Scientist: The target is a HEPN domain-containing protein from the PVC group.

Its sequence, possibly just one domain, is: MDNLTIEDLENLSKQRLKDAEVLYAAGRYDGAFYICGYAVELALKKKICITLGWDGYPGRGKGSEKYKSFKTHKFEDLLHFSGVEKKINKQFLSEWSIVMKWDPEIRYSSKKQTDGDAENLINSAKILLKCL

The starting antibody Fv is: VH: EVQLQQSGPELVQPGASVKISCKTSGYDLADYVLHWVKQSHGKSLEWIGGIIPIYGIASYKQSFKDKATLTVDKSSSTAYMELNSLTSEDSAVYYCATLTYAYWGQGTLVTVSA VL: DILLTQSPAILSVSPGERVSFSCRASQSVSDFLHWFQQRINGSPRLLIEYATMLASGIPSRFSGSGSGTDFTLTINSVESEDIADYYCQQTNYAPPTFGSGTKLEIK

The two are predicted to dock like this:
């Protein structure tokens, strides 16, 4: 059981979105912003599994070495392989443009996120997760 | 303009192998999943598998895992599907498709006969 | 695997008529249902994406509707160039699967 299943990816995505909402309500805007991006990443990885006919996304374990570079957080790459890029670009471009600015390297930044930054990301993520 | 140009028809004997090419142009082959689809005469379409060319990672429908092998040559922008141990049930038209099935090759007829 | 049932197997209509193609999924595929046209000796051609979204370069006489398990492709006013087989495809579950097809004939 080395891979995150499609069910795992969906459940974890929903949990990360809930985590972001709780942090936002508590005034923890940096944390809310940071965690929210993972909700979108997990949903895109679920769609990649569906597109490729996989039971789950490659994790760490035996035989996963050839997938090493595929373990990416780059949303552009994830969207390309997801099978939903045209839907997103045609119907959800504004939400995507907000989400595209997310980067896991934010955990190393001293720059503060505003309540508006966090709110925009969370609202965009909610819309995107419904169409993924 | 995106184009997928497949190799020509194949007439082969049972037990042989065949390698079908799909040469791509008008987009970056590396960036998108390329799919292979089978259509037996007078029948519907059946997904064989797909490949992520930048990583060389292929995935297959379970019934094709021991039948098909998908590869890519990025330098020539060409995807390949090899079918092994051919039987009459493998006689079909085979398509490549990409950009979420928006672009299809012209198809390659494979005929397996004694 | 998700079974897509298309009905009827053959539609026969006169030019200018409105025609509808049915596709029913064995379980909900949300809006991840796509429609293809295949003319004789031709490759599949994407018509409709995500149940309702008209693909690039496709005439506006084509439209799609439905969600979940029941989907419809409609040609508002059939033209002679529309003689073809029509297939639905779902991409909500792995592996992607295609319907059995409906042949459109023009009287």
């Amino acid at each position: 059981m080395d891979n995150l299943t499609i069910e795992d990816l969906e459940n974890l995505s929903k949990q990360r979105l809930k985590d972001a909402e709780v942090l936002y309500a508590a005034g923890r805007y940096d944390g809310a912003f940071y965690i929210c991006g993972y909700a979108v990443e997990l949903a895109l990885k679920k769609k990649i599994c569906i597109t490729l006919g996989w039971d789950g996304y490659p994790g760490r374990g035996k035989g996963s070495e050839k997938y090493k570079s595929f373990k990416t957080h780059k949303f552009e790459d994830l969207l390309h392989f997801s099978g939903v890029e045209k839907k997103i670009n045609k119907q959800f471009l504004s939400e995507w443009s907000i989400v595209m600015k997310w980067d896991p390297e934010i955990r190393y930044s001293s720059k503060k996120q505003t309540d508006g930054d966090a709110e925009n990301l969370i609202n965009s993520a909610k819309i995107l997760l419904k169409c993924l | 303009e995106v184009q997928l140009q497949q190799s020509g028809p194949e007439l082969v004997q049972p037990g042989a192998s065949v390698k079908i090419s799909c040469k791509t142009s008008g987009y970056d082959l590396a960036d998108y999943v390329l799919h292979w689809v089978k259509q037996s005469h007078g029948k519907s379409l059946e997904w064989i598998g797909g490949i992520i060319p930048i990583y060389g990672i292929a995935s297959y429908k379970q019934s094709f895992k021991d039948k098909a092998t998908l590869t890519v040559d990025k330098s020539s922008s060409t995807a390949y599907m090899e079918l092994n141990s051919l039987t009459s049930e493998d006689s079909a038209v085979y398509y490549c498709a990409t950009l979420t099935y928006a672009y299809w090759g012209q198809g390659t007829l494979v005929t397996v006969s004694a | 695997d998700i079974l897509l049932t298309q009905s009827p197997a053959i539609l026969s209509v006169s030019p200018g008529e409105r025609v509808s193609f049915s596709c029913r999924a064995s379980q909900s595929v949300s809006d991840f249902l796509h429609w293809f046209q295949q003319r004789i000796n031709g490759s599949p051609r994407l018509l409709i994406e995500y149940a309702t979204m008209l693909a690039s370069g496709i005439p506006s006489r084509f439209s799609g509707s439905g969600s979940g398990t029941d989907f419809t492709l409609t040609i508002n006013s059939v033209e002679s160039e529309d003689i073809a087989d029509y297939y639905c495809q779902q991409t909500n579950y792995a592996p992607p699967t295609f319907g059995s097809g409906t042949k459109l004939e023009i009287k």

Colleague: Every structure and every effect on binding we discuss is predicted by computation, not measured.

Scientist: Numbering sequentially along each chain, what does light L54A in CDR-L2 do?

Colleague: Predicted binding is about the same. Leucine only grazes target K90, and so does alanine, which suggests that the larger side chain contributes little here. The starting design remains our reference, the best design so far.

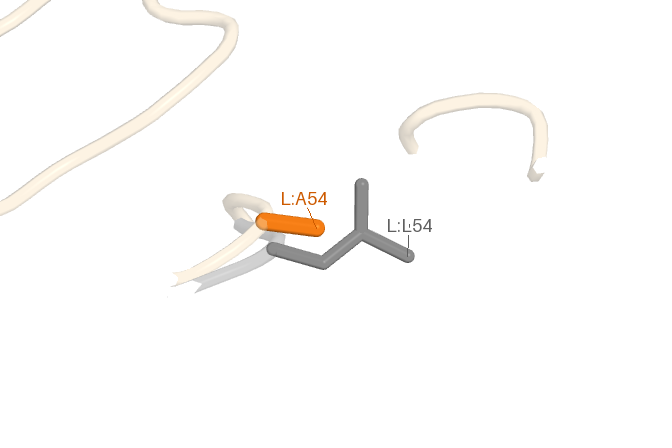
Light L54A, with the old side chain gray and the new one orange; target residues, otherwise blue, are too distant to be drawn. In every panel, a dashed line is a polar contact in that particular model; the text counts only contacts that most of the models share.

Scientist: What about light Y50R, in the same loop?

Colleague: That mutant is predicted to bind far more weakly, so the reference stands. The tyrosine hydrogen-bonds to the backbone of target G83 and rests against target K87. The mutant cannot be placed reliably on the target, so its contacts are unknown, but a positive charge beside that lysine is plausibly repelled.

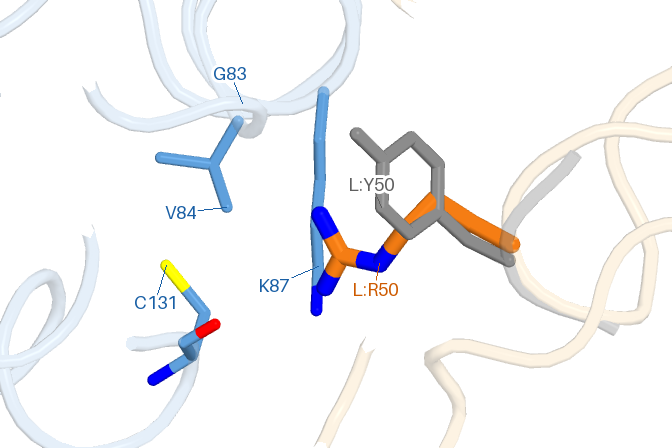
Light Y50R laid onto the earlier design's pose, with target G83, V84, K87 and C131.

Scientist: How does heavy Y55G in CDR-H2 fare?

Colleague: Computed binding goes down, and the tyrosine stays. Its ring lies against target S69, F70 and F81, a largely aromatic patch. With glycine there is no dependable model of the complex. Removing the side chain probably uncovers that patch and may also loosen the loop.

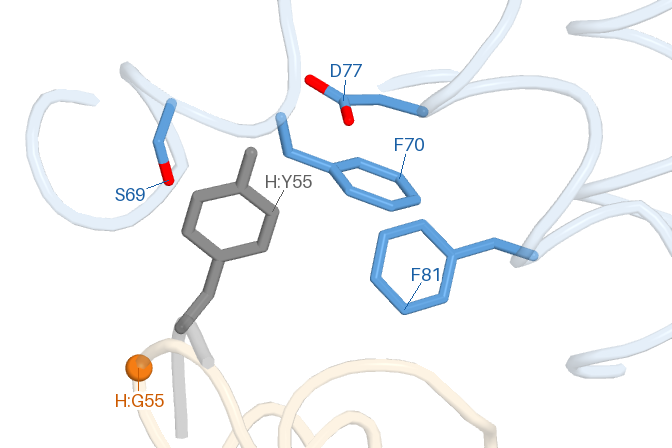
Heavy Y55G, with target S69, F70, D77 and F81.

Scientist: And heavy T100N, in CDR-H3?

Colleague: Predicted affinity hardly moves, so the mutation is not kept. Threonine touches target G83 and hydrogen-bonds to target K86. Asparagine still touches G83 but bonds to its backbone instead, while heavy Y32 gains a hydrogen bond to target E85. It looks like an even exchange of polar contacts.

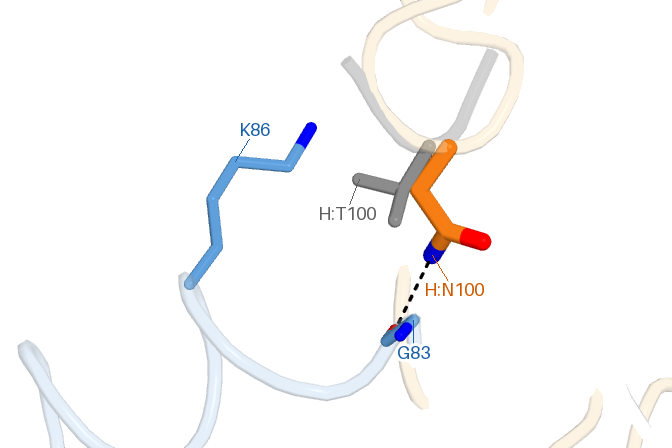
Heavy T100N, with target G83 and K86.

Scientist: What happens with glutamate there, heavy T100E?

Colleague: Predicted binding is stronger, and this mutant becomes the reference. Where threonine reaches only target G83 and K86, glutamate lies along the whole stretch and hydrogen-bonds to the backbone of V84, E85 and K86. Its own backbone also bonds to K86. Elsewhere, heavy Y32 gains packing and a hydrogen bond with target E85, and heavy S59 loses its bond to target W54.

A target helix begins around E85, and the free backbone NH groups at the start of a helix suit a carboxylate. That may outweigh the cost of sitting near the negative charge of E85.

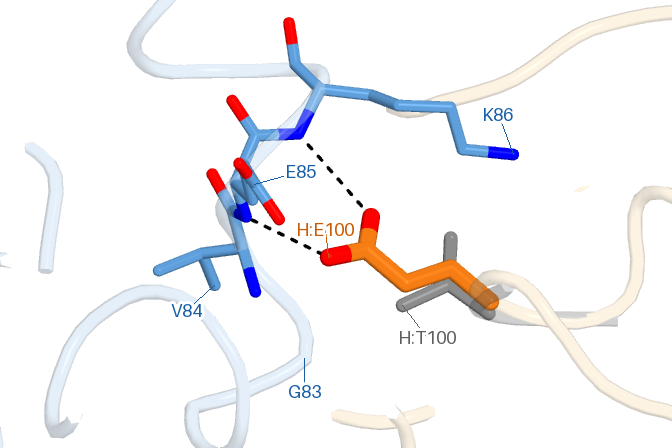
Heavy T100E, with target G83, V84, E85 and K86.

Scientist: With that glutamate in place, what does light Y50R do?

Colleague: Predicted affinity is again far lower, and the reference is unchanged. The tyrosine that meets target G83 and K87 is gone, and no trustworthy arrangement of the complex emerges. The added acid on the heavy chain apparently does not make arginine acceptable here.

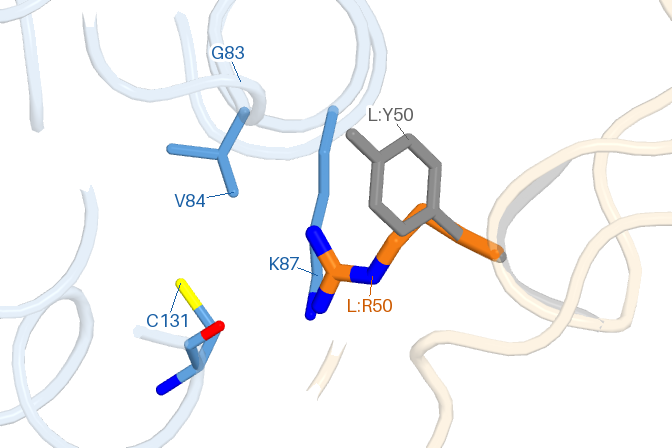
Light Y50R superimposed on the earlier design's pose, with target G83, V84, K87 and C131.

Scientist: How about light F32W, in CDR-L1?

Colleague: Computed binding stays about level, so phenylalanine is retained. Both rings sit against target K47 and V84. Tryptophan also reaches target K87, and heavy Y55 picks up a hydrogen bond to the backbone of target S69. The extra contacts bring no clear benefit, so the smaller ring seems sufficient.

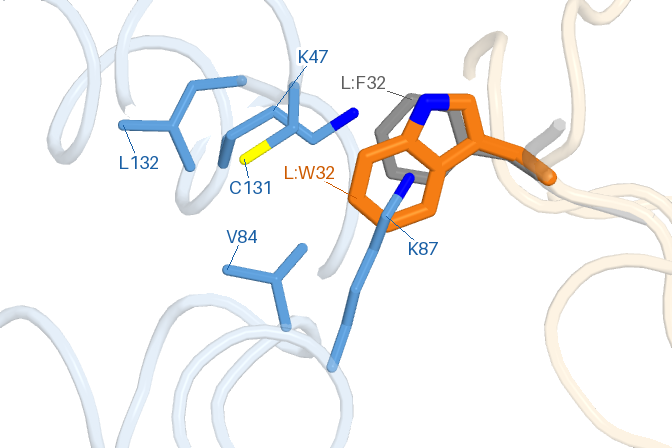
Light F32W, with target K47, V84, K87, C131 and L132.

Scientist: Back in CDR-L2, what comes of light Y50T?

Colleague: It is predicted to bind more tightly and becomes the reference, with heavy E100 carried along. Threonine gives up the hydrogen bond to target G83 but keeps the contact with target K87, and heavy E100 gains a salt bridge to target K86. Perhaps a small, neutral residue lets the neighbouring contacts settle better. Since the tyrosine is dispensable, arginine's trouble more likely comes from its own charge or length.

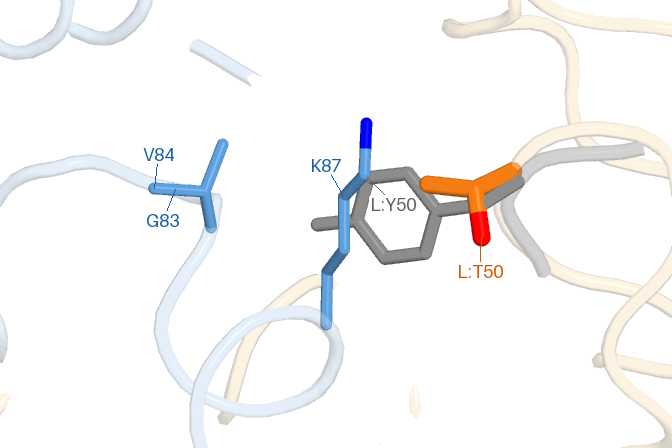
Light Y50T, with target G83, V84 and K87.

Scientist: What is the effect of heavy I52V, in CDR-H2?

Colleague: There is no real change in predicted affinity, and isoleucine stays. Both side chains nestle against target L52, F70 and F81, although in the mutant heavy I57 loses contact with target W54. This hydrophobic patch seems to accept either branched side chain.

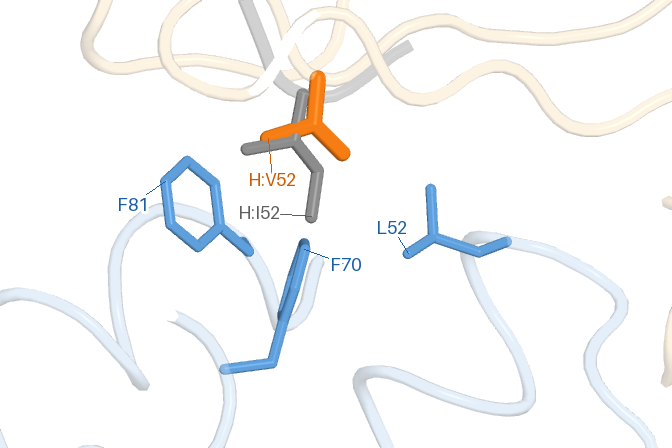
Heavy I52V, with target L52, F70 and F81.

Scientist: Suppose CDR-H3 goes back to threonine, with heavy E100T?

Colleague: The reversion is predicted to diminish binding, so glutamate is kept. Threonine touches only target G83, without the backbone hydrogen bonds along target V84 to K86 or the salt bridge. Heavy L99 also loses its backbone bond to K86, and light A94 comes away from target I50, though heavy H35 gains contact with target T51. Glutamate is thus favored over threonine with either tyrosine or threonine at light position 50.

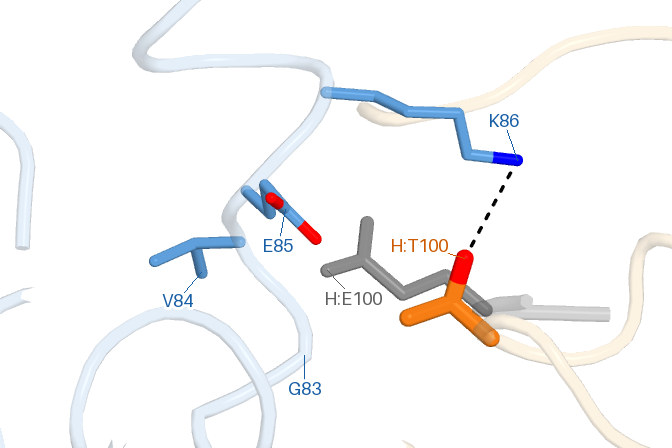
Heavy E100T, with target G83, V84, E85 and K86.

Scientist: What does heavy H35S do in CDR-H1?

Colleague: Predicted binding is weaker, and the reference keeps histidine. It only brushes target T51, and serine makes no lasting contact. Target K90 meanwhile gains a salt bridge with light E49 and loses a hydrogen bond to the backbone of light L54. These contacts do not readily explain the drop; the histidine may help support the surrounding loops.

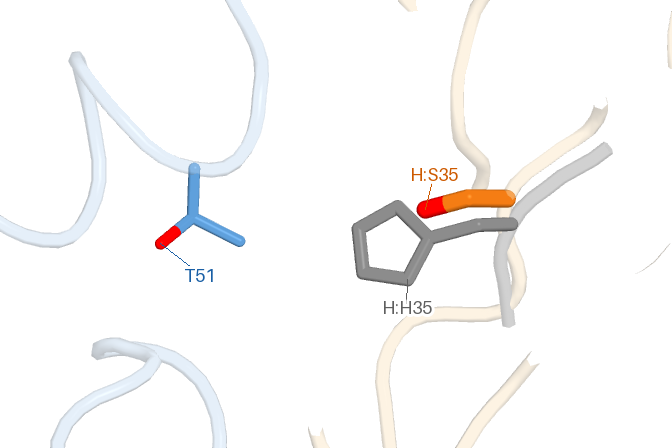
Heavy H35S, with target T51.

Scientist: And heavy D31N, in the same loop?

Colleague: This one leaves computed binding essentially unchanged and is not adopted. Aspartate leans on target H80, whereas asparagine only skims target H80 and F81. Heavy Y32 also loses its packing and hydrogen bond with target E85. Neither those contacts nor the aspartate's charge appears decisive.

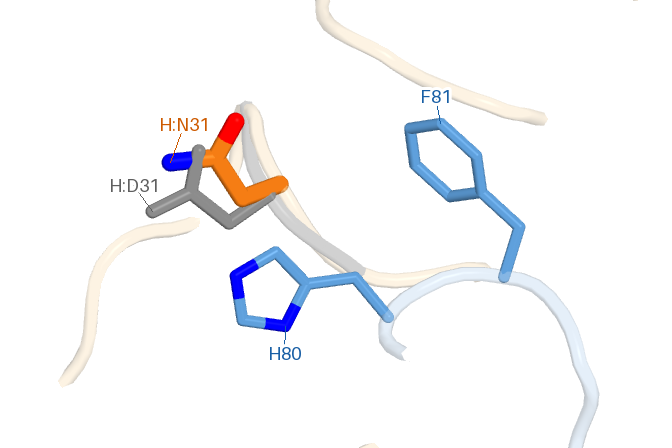
Heavy D31N, with target H80 and F81.

Scientist: Over in CDR-L3, how does light P96I turn out?

Colleague: The mutation is predicted to boost binding, and it joins the reference. Proline has no consistent contact with the target, while isoleucine just reaches target I50. So faint a touch hardly accounts for the gain. Isoleucine may fill space at the interface, or replacing proline may let the loop adjust.

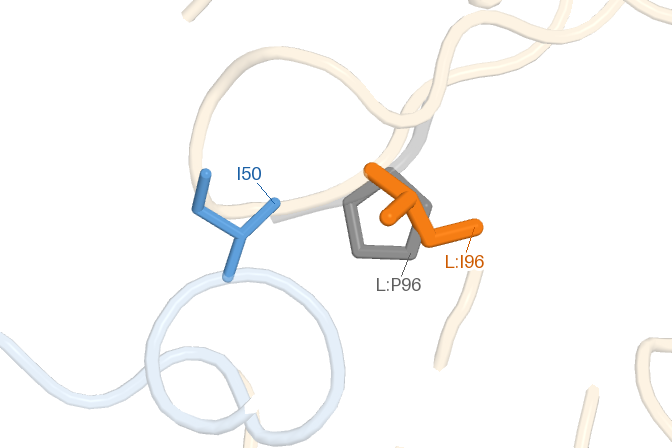
Light P96I, with target I50.

Scientist: What about heavy V33T, in CDR-H1?

Colleague: Predicted affinity is lower, so valine remains. Threonine has nearly the same shape and still meets target L52 and F81, but heavy Y32 loses its contact with target H80. A likely cost is that a hydroxyl replaces a methyl against nonpolar side chains, which offer it no good hydrogen-bond partner.

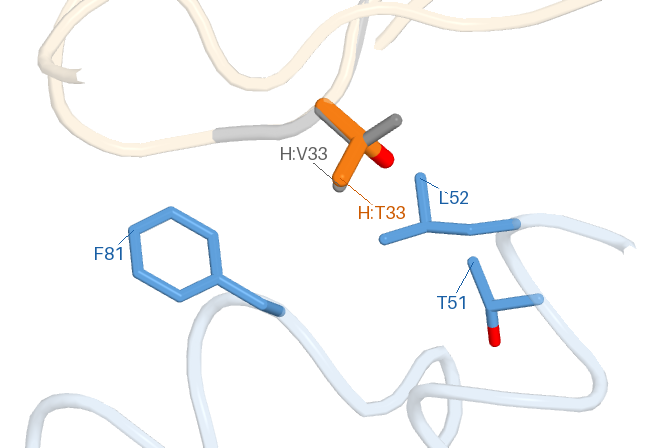
Heavy V33T, with target T51, L52 and F81.

Scientist: Which design is best overall?

Colleague: The one combining heavy T100E, light Y50T and light P96I. Its predicted binding is far stronger than that of the starting design, though confidence in the modelled interface is only moderate.

Its sequence is: VH: EVQLQQSGPELVQPGASVKISCKTSGYDLADYVLHWVKQSHGKSLEWIGGIIPIYGIASYKQSFKDKATLTVDKSSSTAYMELNSLTSEDSAVYYCATLEYAYWGQGTLVTVSA VL: DILLTQSPAILSVSPGERVSFSCRASQSVSDFLHWFQQRINGSPRLLIETATMLASGIPSRFSGSGSGTDFTLTINSVESEDIADYYCQQTNYAPITFGSGTKLEIK

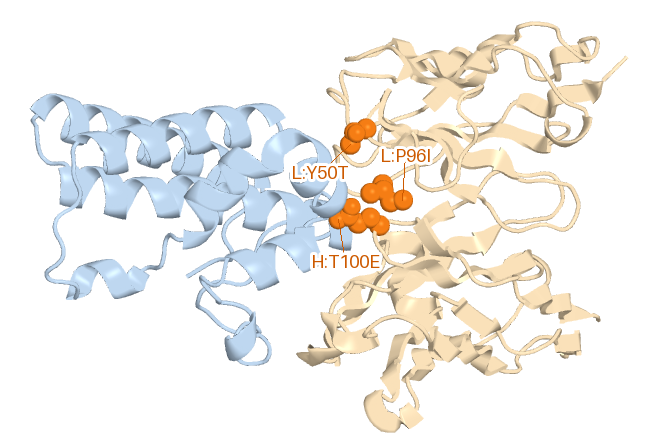
The whole final complex, with the target pale blue, the binder pale orange and the side chains that differ from the start as orange spheres.

Scientist: So what does this target want from a binder?

Colleague: The predictions favor glutamate at heavy position 100, where it can bond to the backbone of target V84 to K86 and pair with the charge of K86. They also favor nonpolar and aromatic cover for target L52, F70 and F81, supplied by heavy V33, heavy Y55 and either isoleucine or valine at heavy position 52. Heavy I57 extends that cover to target W54 and Y67.

On the light chain, they favor small, neutral threonine at position 50, beside target K87, and isoleucine over proline at position 96. Phenylalanine and tryptophan serve about equally at light position 32. Light D31 and E49 form salt bridges with target K87 and K86 respectively, though no mutant tests their worth.

The changes to avoid, by these predictions, are arginine at light position 50 above all, then glycine at heavy 55, threonine at heavy 33 or 100, and serine at heavy 35. Heavy 35 and light 96 both suggest that a residue can matter even when it scarcely meets the target.